Questions and answers on a nanobody against a DUF2787 domain-containing protein

The surface that this binder covers on its target, a DUF2787 domain-containing protein from Moritella, is built from helices, strands and loops together. Much of it is greasy and aromatic, with a few acidic side chains among the hydrophobic ones. The binder is a nanobody, which meets the target mainly through its three variable loops, CDR1, CDR2 and CDR3. Structures and outcomes alike are computed: they reflect how good each interface is predicted to be, and no experiment stands behind them.

Target sequence: MKLNFDSDSLLVPVTQDLMNLLAKVAQEQEIPTGTNTIVFNFRDSTYSNKKGGYHPVEISITCNGGLWQFDYITSFSYQGYPYPELAKEIDFDMSNGTGLVYPLPMRALHEVMDFYPTWEMNFIDYQDSGAFDEVKLSTF

Starting nanobody: QVQLVESGGALVQPGGSLRLSCAASGFTISIRILRWYRQAPGKEREWVAGMLPGSGITSYEDSVKGRFTISRDDARNTVYLQMNSLKPEDTAVYYCNVRLFQEYWGQGTQVTVSS

Computed backbone of the complex, before any changes:
């Protein structure tokens, strides 16, 4: 399946490298016909609060008029005391126009989007090096 | 192999200044989120200051804003916390933290502000 992205809808500077990465993952998992939303979940199966590891990533895209748009790009970490739970740590939420860099409060996306290129470069490097050994898709 | 080493903690009088350093080895700090935390005896660790990679946007906890400054020296791979107008309530162990997809902590450096 080829994913044709709507470049005019981008609120953060998503690169062609990320788009190609997602398209490759989608092709490998054979997406059902009529799918309108794909949620990509990238995990390090050994990540735990005690041992550390690579923080999981979730990326959601939705098809509108034959073109795919980004809903959010999010990473998670164990947070809280004394019993840490997995929660959003970095969130580029294009659907709501908000951004999060834990522990800072949620703010407008444009206030944190200068950070996005560095986030993306690191994510792609880690995915390419095999840091995320589990990649799962949810389709709607 | 990855290591963060804080230094510069000391005993100072109220109104004094200190500069904390955090030297990193085994990775490059310029592409990571840089943070300082502190923990006073019997209290939870609290975020103090942070710096985003790239643009270098900085943020501070309200009680230290205007008194503390986070900075970095990419050539020395080192993060700094300049602390001015120190108060007794700033007494804590200060920790360097580096995060992006992985998280690393230093061992901490003690800052004591005598009343």
């Amino acid at each position: 399946m080829k994913l044709n992205f709507d470049s005019d809808s981008l609120l953060v500077p998503v690169t062609q490298d990320l788009m190609n990465l997602l398209a490759k993952v989608a092709q490998e998992q054979e997406i059902p016909t009529g799918t309108n939303t794909i949620v990509f979940n990238f995990r390090d199966s050994t990540y735990s609060n005690k041992k550390g590891g690579y923080h999981p990533v979730e990326i959601s895209i939705t098809c509108n008029g034959g073109l795919w748009q980004f809903d959010y790009i999010t990473s998670f970490s164990y947070q809280g005391y004394p019993y840490p739970e997995l929660a959003k740590e970095i969130d580029f939420d294009m659907s709501n126009g908000t951004g999060l860099v834990y522990p800072l409060p949620m703010r407008a996306l444009h206030e944190v989007m200068d950070f996005y290129p560095t986030w993306e470069m690191n994510f792609i490097d880690y995915q390419d090096s095999g840091a995320f050994d589990e990649v799962k898709l949810s389709t709607f | 192999q990855v290591q963060l080493v804080e230094s510069g903690g000391a005993l100072v009088q109220p109104g004094g200044s200190l500069r904390l350093s955090c030297a990193a080895s085994g990775f490059t700090i310029s592409i990571r989120i840089l943070r300082w935390y502190r923990q006073a005896p019997g209290k939870e660790r609290e975020w103090v200051a942070g710096m985003l990679p790239g643009s270098g946007i900085t943020s501070y906890e309200d009680s230290v804003k205007g008194r503390f400054t986070i900075s970095r020296d990419d050539a020395r791979n080192t993060v700094y916390l300049q602390m001015n107008s120190l108060k007794p309530e700033d007494t804590a162990v200060y920790y360097c933290n580096v995060r992006l997809f992985q998280e690393y902590w230093g061992q901490g450096t003690q800052v004591t502000v005598s009343s």

Residues are numbered sequentially along each chain. Each candidate is compared with the reference, meaning the best design so far, which at first is the starting nanobody.

Problem: If I33V+P53D went into the binder, would the complex with the target be more or less stable? Position 33 is in CDR1 and position 53 in CDR2.

Solution: Much less stable, by prediction, so the reference stands. In the reference, binder Ile33 packs against target Phe115, and binder Pro53 rests on Phe115 and Thr118. With both mutations the model finds no binding arrangement it can trust. A charged Asp facing an aromatic ring is a plausible culprit, but the pair was tried together, so the blame can't be divided.

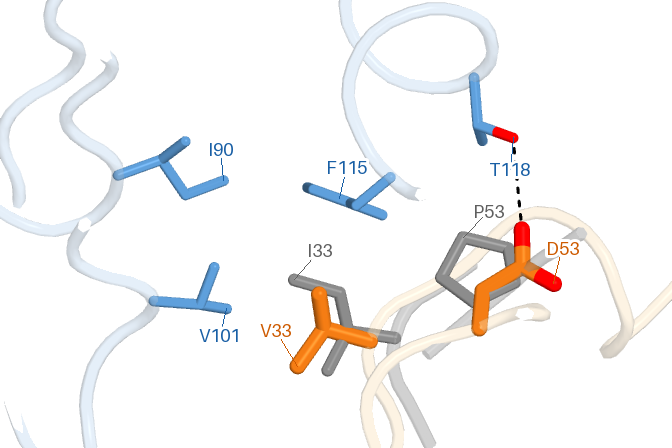
Close-up of I33V+P53D, with the old side chains in gray, the new ones in orange and target residues Ile90, Val101, Phe115 and Thr118 in blue. Each close-up shows one of several predicted models, with close polar atoms joined by dashes; the text follows the consensus of the predictions, so the two can differ.

Problem: Is L100A+Q102M likely to strengthen binding? Both positions are in CDR3.

Solution: No, it is predicted to weaken it severely, and the reference is kept. Binder Leu100 sits against target Phe115, Trp119 and Asn122, while binder Gln102 lies on Tyr54. The altered loop has no reliably modelled placement. Ala is much smaller than Leu and would probably fill less of the greasy site, though the Met may share the responsibility.

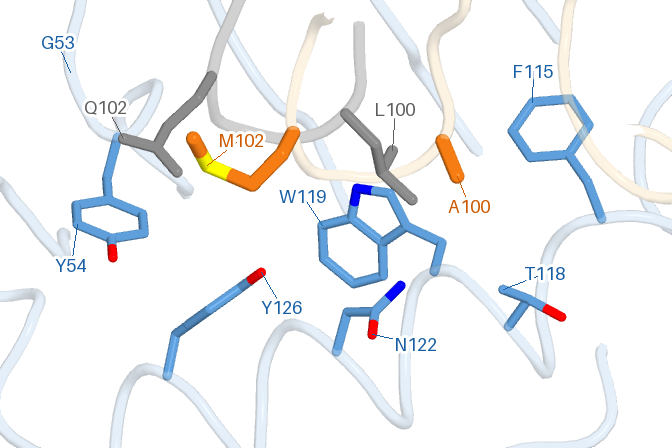
Close-up of L100A+Q102M beside target residues Phe115, Trp119, Asn122 and Tyr54, among others.

Problem: Tag the L100S+Q102S variant with one of: better, worse, tie. These are the same two CDR3 positions.

Solution: Worse, and by a wide margin in the predictions; the reference is unchanged. The contacts at stake are again those of Leu100 with target Phe115, Trp119 and Asn122, and of Gln102 with Tyr54. No dependable pose emerges. Ser is small and polar, which likely suits a hydrophobic patch poorly, but two mutations are again entangled.

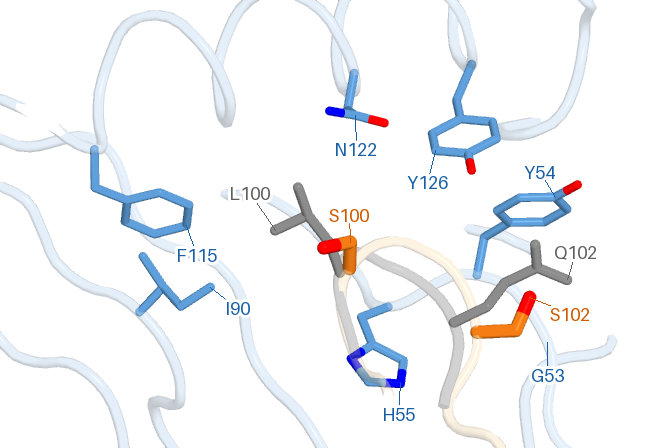
Close-up of L100S+Q102S, laid onto the earlier design's pose, near target residues Tyr54, Phe115 and Asn122, among others.

Problem: What's the verdict on L100T+E103I, two more CDR3 mutations?

Solution: Unfavourable, with far weaker predicted binding, so neither mutation is kept. Binder Glu103 makes only slight contact with target His55 in the reference, whereas Leu100 is packed among Phe115, Trp119 and Asn122. The model can't place this candidate with confidence either. Thr is smaller and more polar than Leu, so the loss may lie there, but Ile103 can't be cleared.

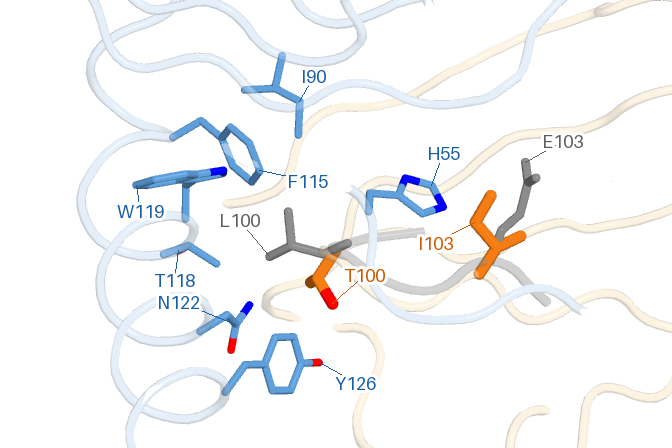
Close-up of L100T+E103I beside target residues His55, Phe115, Trp119 and Asn122, among others.

Problem: Is the I57L variant a stronger binder? Position 57 is in CDR2.

Solution: Yes, it is predicted to be stronger, and Leu57 is carried into the reference. The contacts don't say why. Ile57 only grazes target Glu111, and Leu57 does just the same. The two side chains are equal in size and equally greasy, differing only in where they branch.

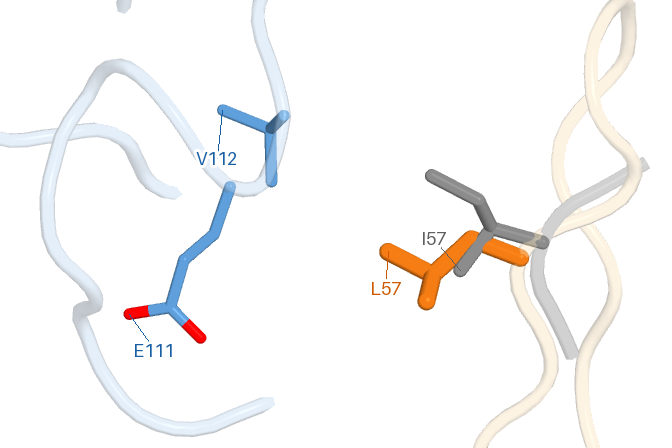
Close-up of I57L beside target residues Glu111 and Val112.

Problem: If F101W went into the binder, would the complex be more or less stable? Position 101 is in CDR3.

Solution: Far less stable, according to the model, and Phe101 stays. This Phe is surrounded by target Val57, Trp119, Asn122, Phe123, Tyr126 and Phe132, and its backbone hydrogen-bonds with the backbone of His55. With Trp there, no credible pose is found. Trp is also aromatic but bulkier, so the likely trouble is size: a site this crowded may have no room for it.

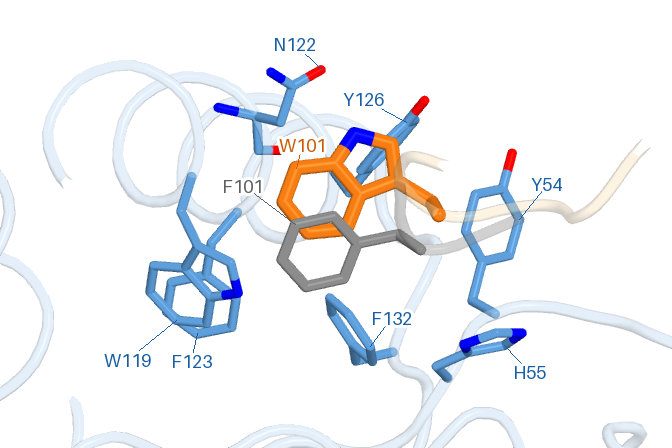
Close-up of F101W, laid onto the earlier design's pose, with target residues His55, Trp119, Phe123, Tyr126 and Phe132, among others.

Problem: Is L100Q, made alone this time, likely to strengthen binding?

Solution: No, it is expected to weaken it greatly, and the reference keeps Leu100. In the current reference that Leu touches target Thr118 as well as Phe115, Trp119 and Asn122. Gln leaves the model without a trustworthy pose. Gln is about as long as Leu but polar, which suggests that the site wants a greasy side chain and not merely a filled space.

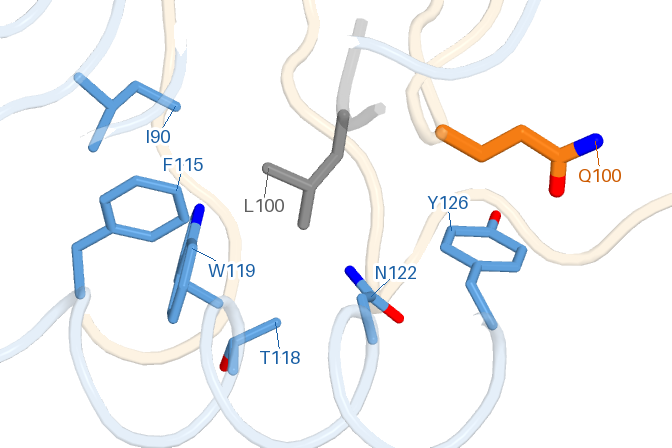
Close-up of L100Q beside target residues Phe115, Thr118, Trp119 and Asn122, among others.

Problem: Tag the L52S+R99P variant with one of: better, worse, tie. Position 52 is in CDR2 and position 99 in CDR3.

Solution: Worse, by a large predicted margin, and both mutations are dropped. Binder Leu52 packs on target Val101. Binder Arg99 forms a salt bridge with Glu89, hydrogen-bonds to the backbone of Tyr102 and lies on His55. No convincing pose survives the change. Pro can't offer the charge that pairs with Glu89, but the loss of Leu52 may matter as much.

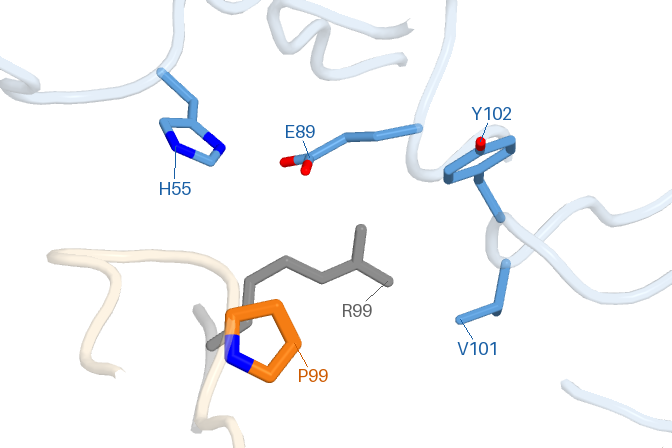
Close-up of R99P, laid onto the earlier design's pose, with target residues His55, Glu89, Val101 and Tyr102.

Problem: What's the verdict on L100Y, a single mutation in CDR3?

Solution: Unfavourable, with binding predicted to be much weaker, so Leu100 remains. The same neighbours are involved: target Phe115, Thr118, Trp119 and Asn122. Once more the model settles on no reliable pose. Tyr is aromatic but larger than Leu and carries a hydroxyl, so it is probably too big for the space, too polar, or both.

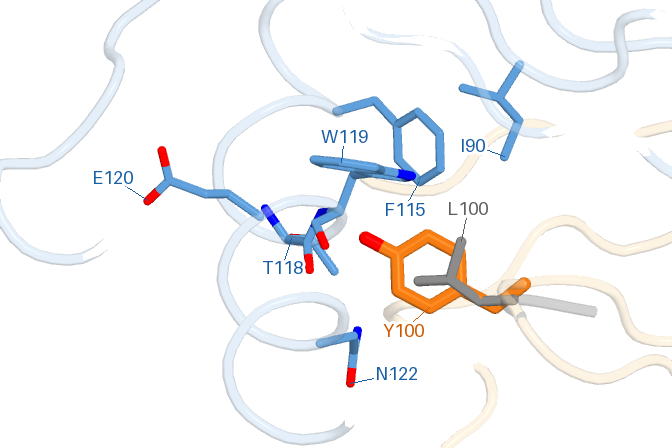
Close-up of L100Y beside target residues Phe115, Thr118, Trp119 and Asn122, among others.

Problem: Is the G54P+R99Y variant a stronger binder? Position 54 is in CDR2 and position 99 in CDR3.

Solution: Yes, stronger by prediction, and both mutations join the reference. Gly54 has no steady contact with the target, while Pro54 packs on Asp114. Tyr99 gives up Arg99's salt bridge with Glu89, but hydrogen-bonds to His55, Ser75 and Glu89 and packs on His55, Glu89 and Ile90. A Tyr can combine greasy and polar contacts, which may help, though the gain belongs to the pair.

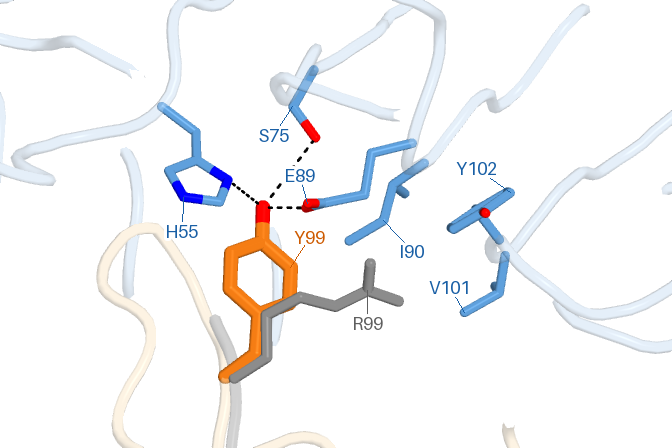
Close-up of R99Y beside target residues His55, Ser75, Glu89, Ile90, Val101 and Tyr102.

Problem: If Y99G went into the binder, would the complex be more or less stable?

Solution: Far more stable, the predictions say, and Gly99 enters the reference. Every contact of Tyr99 disappears, since Gly has no side chain. Elsewhere, binder Arg35 in CDR1 now forms a salt bridge with target Glu89, Leu52 reaches Leu104 and Glu103 packs on His55. A likely reading is that removing the Tyr frees Glu89 to pair with the positively charged Arg35.

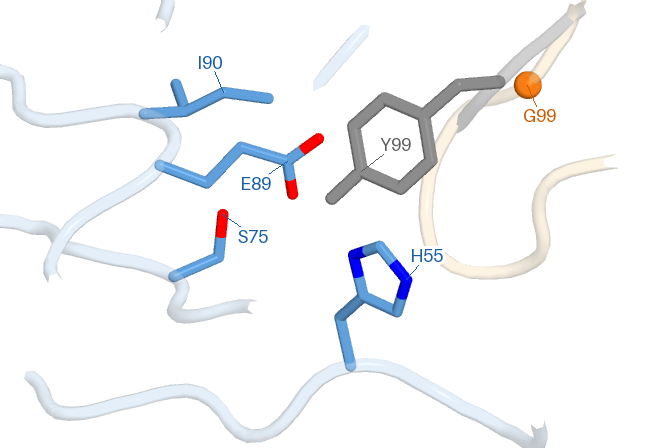
Close-up of Y99G beside target residues His55, Ser75, Glu89 and Ile90.

Problem: Is R35N+G99Y likely to strengthen binding? It changes CDR1 and returns Tyr to position 99 in CDR3.

Solution: Yes, it is predicted to, and both mutations are carried forward. Arg35's salt bridge with target Glu89 and its hydrogen bond to the backbone of Tyr102 are lost, though Asn35 still packs on Pro103. Tyr99 now packs on Glu89, Ile90 and Tyr102 and hydrogen-bonds to the backbone of Tyr102. Some contacts of Pro53 and Leu100 with the helices fall away. Perhaps the smaller Asn leaves room for the Tyr; the two mutations weren't separated.

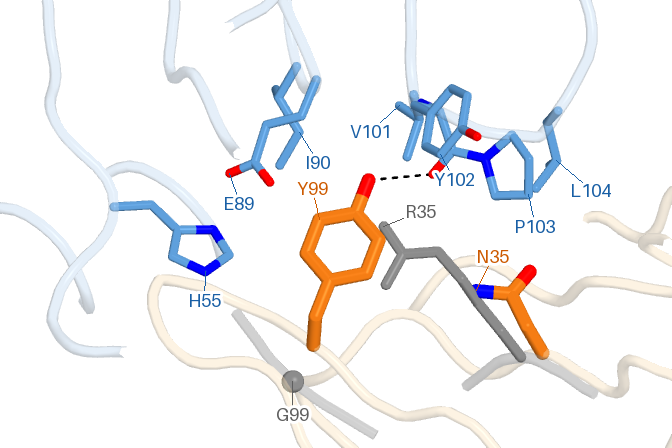
Close-up of R35N+G99Y beside target residues Glu89, Ile90, Tyr102 and Pro103, among others.

Problem: Tag the P53F+T58S variant with one of: better, worse, tie. Both positions are in CDR2.

Solution: Worse, in the model's estimate, and the reference stays as it was. Pro53 packs on target Phe115, but Phe53 makes only faint contact with Phe115 and Thr118. Position 58 grazes Arg107 before and after. Leu100 regains Trp119, evidently without making up the difference. The bulkier Phe may simply fit less snugly than Pro, although T58S can't be excluded.

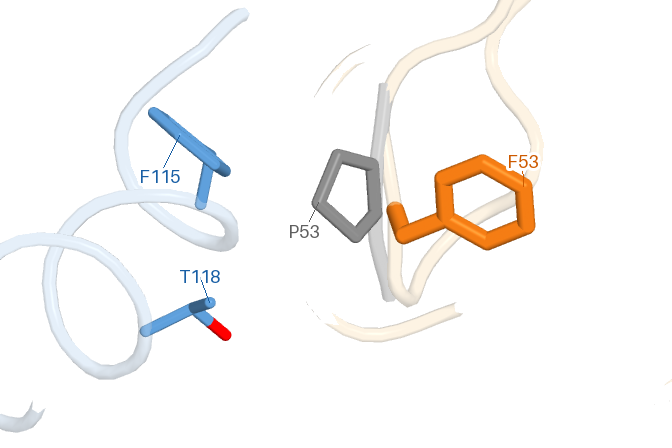
Close-up of P53F beside target residues Phe115 and Thr118.

Problem: What's the verdict on P54M, a single CDR2 mutation?

Solution: Neutral: predicted binding is about the same, and the reference keeps Pro54. Pro54 packs on target Asp114, whereas Met54 touches Asp114, Phe115 and Thr118 only lightly. Binder Ile31 gains Thr118, while Ile33 loses Ile90 and Ser55 loses its hydrogen bond to Asp114. These gains and losses seem roughly to cancel.

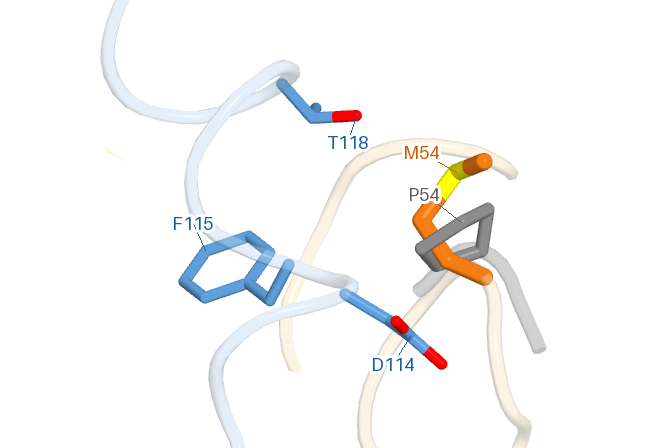
Close-up of P54M beside target residues Asp114, Phe115 and Thr118.

Problem: Is the S59G variant a stronger binder? Position 59 is at the end of CDR2.

Solution: No, it is predicted to bind about as well, and Ser59 is retained. Ser59 packs on target Leu104, and Gly59 barely reaches it. Losing so small a side chain costs nothing noticeable, so this contact probably contributes little.

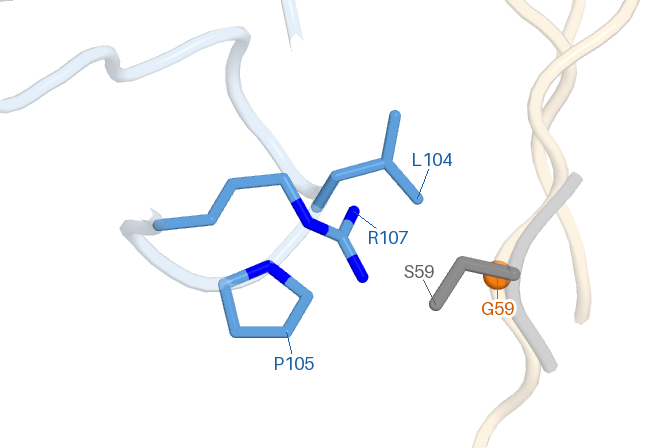
Close-up of S59G beside target residues Leu104, Pro105 and Arg107.

Problem: If I33R+G50F went into the binder, would the complex be more or less stable? Position 33 is in CDR1 and position 50 in CDR2.

Solution: Much less stable, by prediction, and the reference holds. Ile33 packs on target Ile90, Val101 and Phe115; Arg33 instead hydrogen-bonds to the backbone of Tyr102. Phe50 gains Val101, Pro103 and Leu104, but Asn35 loses Pro103, and Trp47 and Leu52 lose Leu104. A charged side chain likely suits Ile33's greasy surroundings badly, though the bulky Phe50 may be just as disruptive.

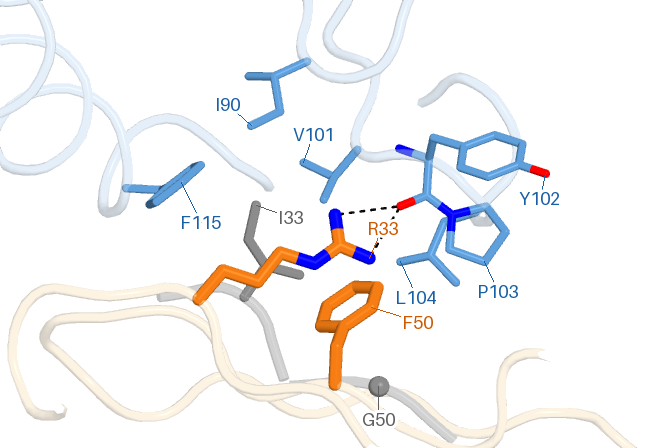
Close-up of I33R+G50F beside target residues Ile90, Val101, Tyr102, Leu104 and Phe115, among others.

The best design overall is therefore the reference after R35N+G99Y. It differs from the starting nanobody by R35N, G54P, I57L and R99Y, and is predicted to be far better than it.

Final nanobody: QVQLVESGGALVQPGGSLRLSCAASGFTISIRILNWYRQAPGKEREWVAGMLPPSGLTSYEDSVKGRFTISRDDARNTVYLQMNSLKPEDTAVYYCNVYLFQEYWGQGTQVTVSS

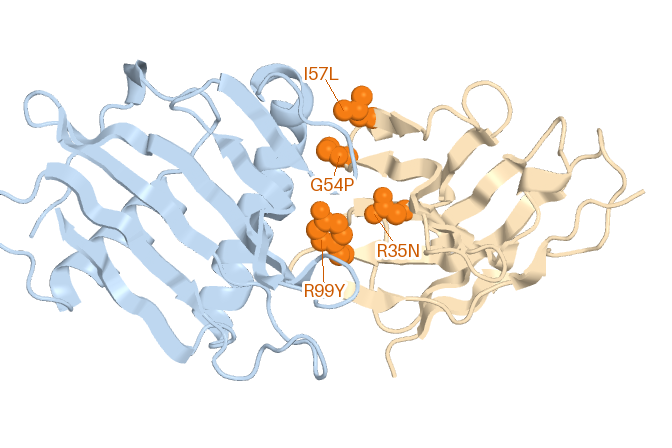
The whole final complex, with the target in pale blue, the binder in pale orange and the side chains that differ from the start as orange spheres.

What does this target want from a binder? Above all, the predictions favor two greasy anchors in CDR3. Position 100 wants Leu: Gln and Tyr each fail alone, and Ala, Ser and Thr fail in company. Position 101 wants Phe, and even Trp is not tolerated. Ile33 and Pro53 seem best left alone as hydrophobic contacts near Phe115, since every candidate that altered either one did worse, always alongside a second mutation. Leu52 probably belongs with them, on similarly shared evidence.

Positions 35 and 99 are best chosen together, because both lie near Glu89 and Tyr102. Arg35 with Gly99 is predicted to work well, and Asn35 with Tyr99 better still. At the rim, Leu57 is favored over Ile for reasons the contacts don't show, position 54 accepts Pro or Met equally, and position 59 tolerates Gly. The things to avoid are polar or oversized side chains at position 100, extra bulk at 101 and, more tentatively, charge at 33 or 53.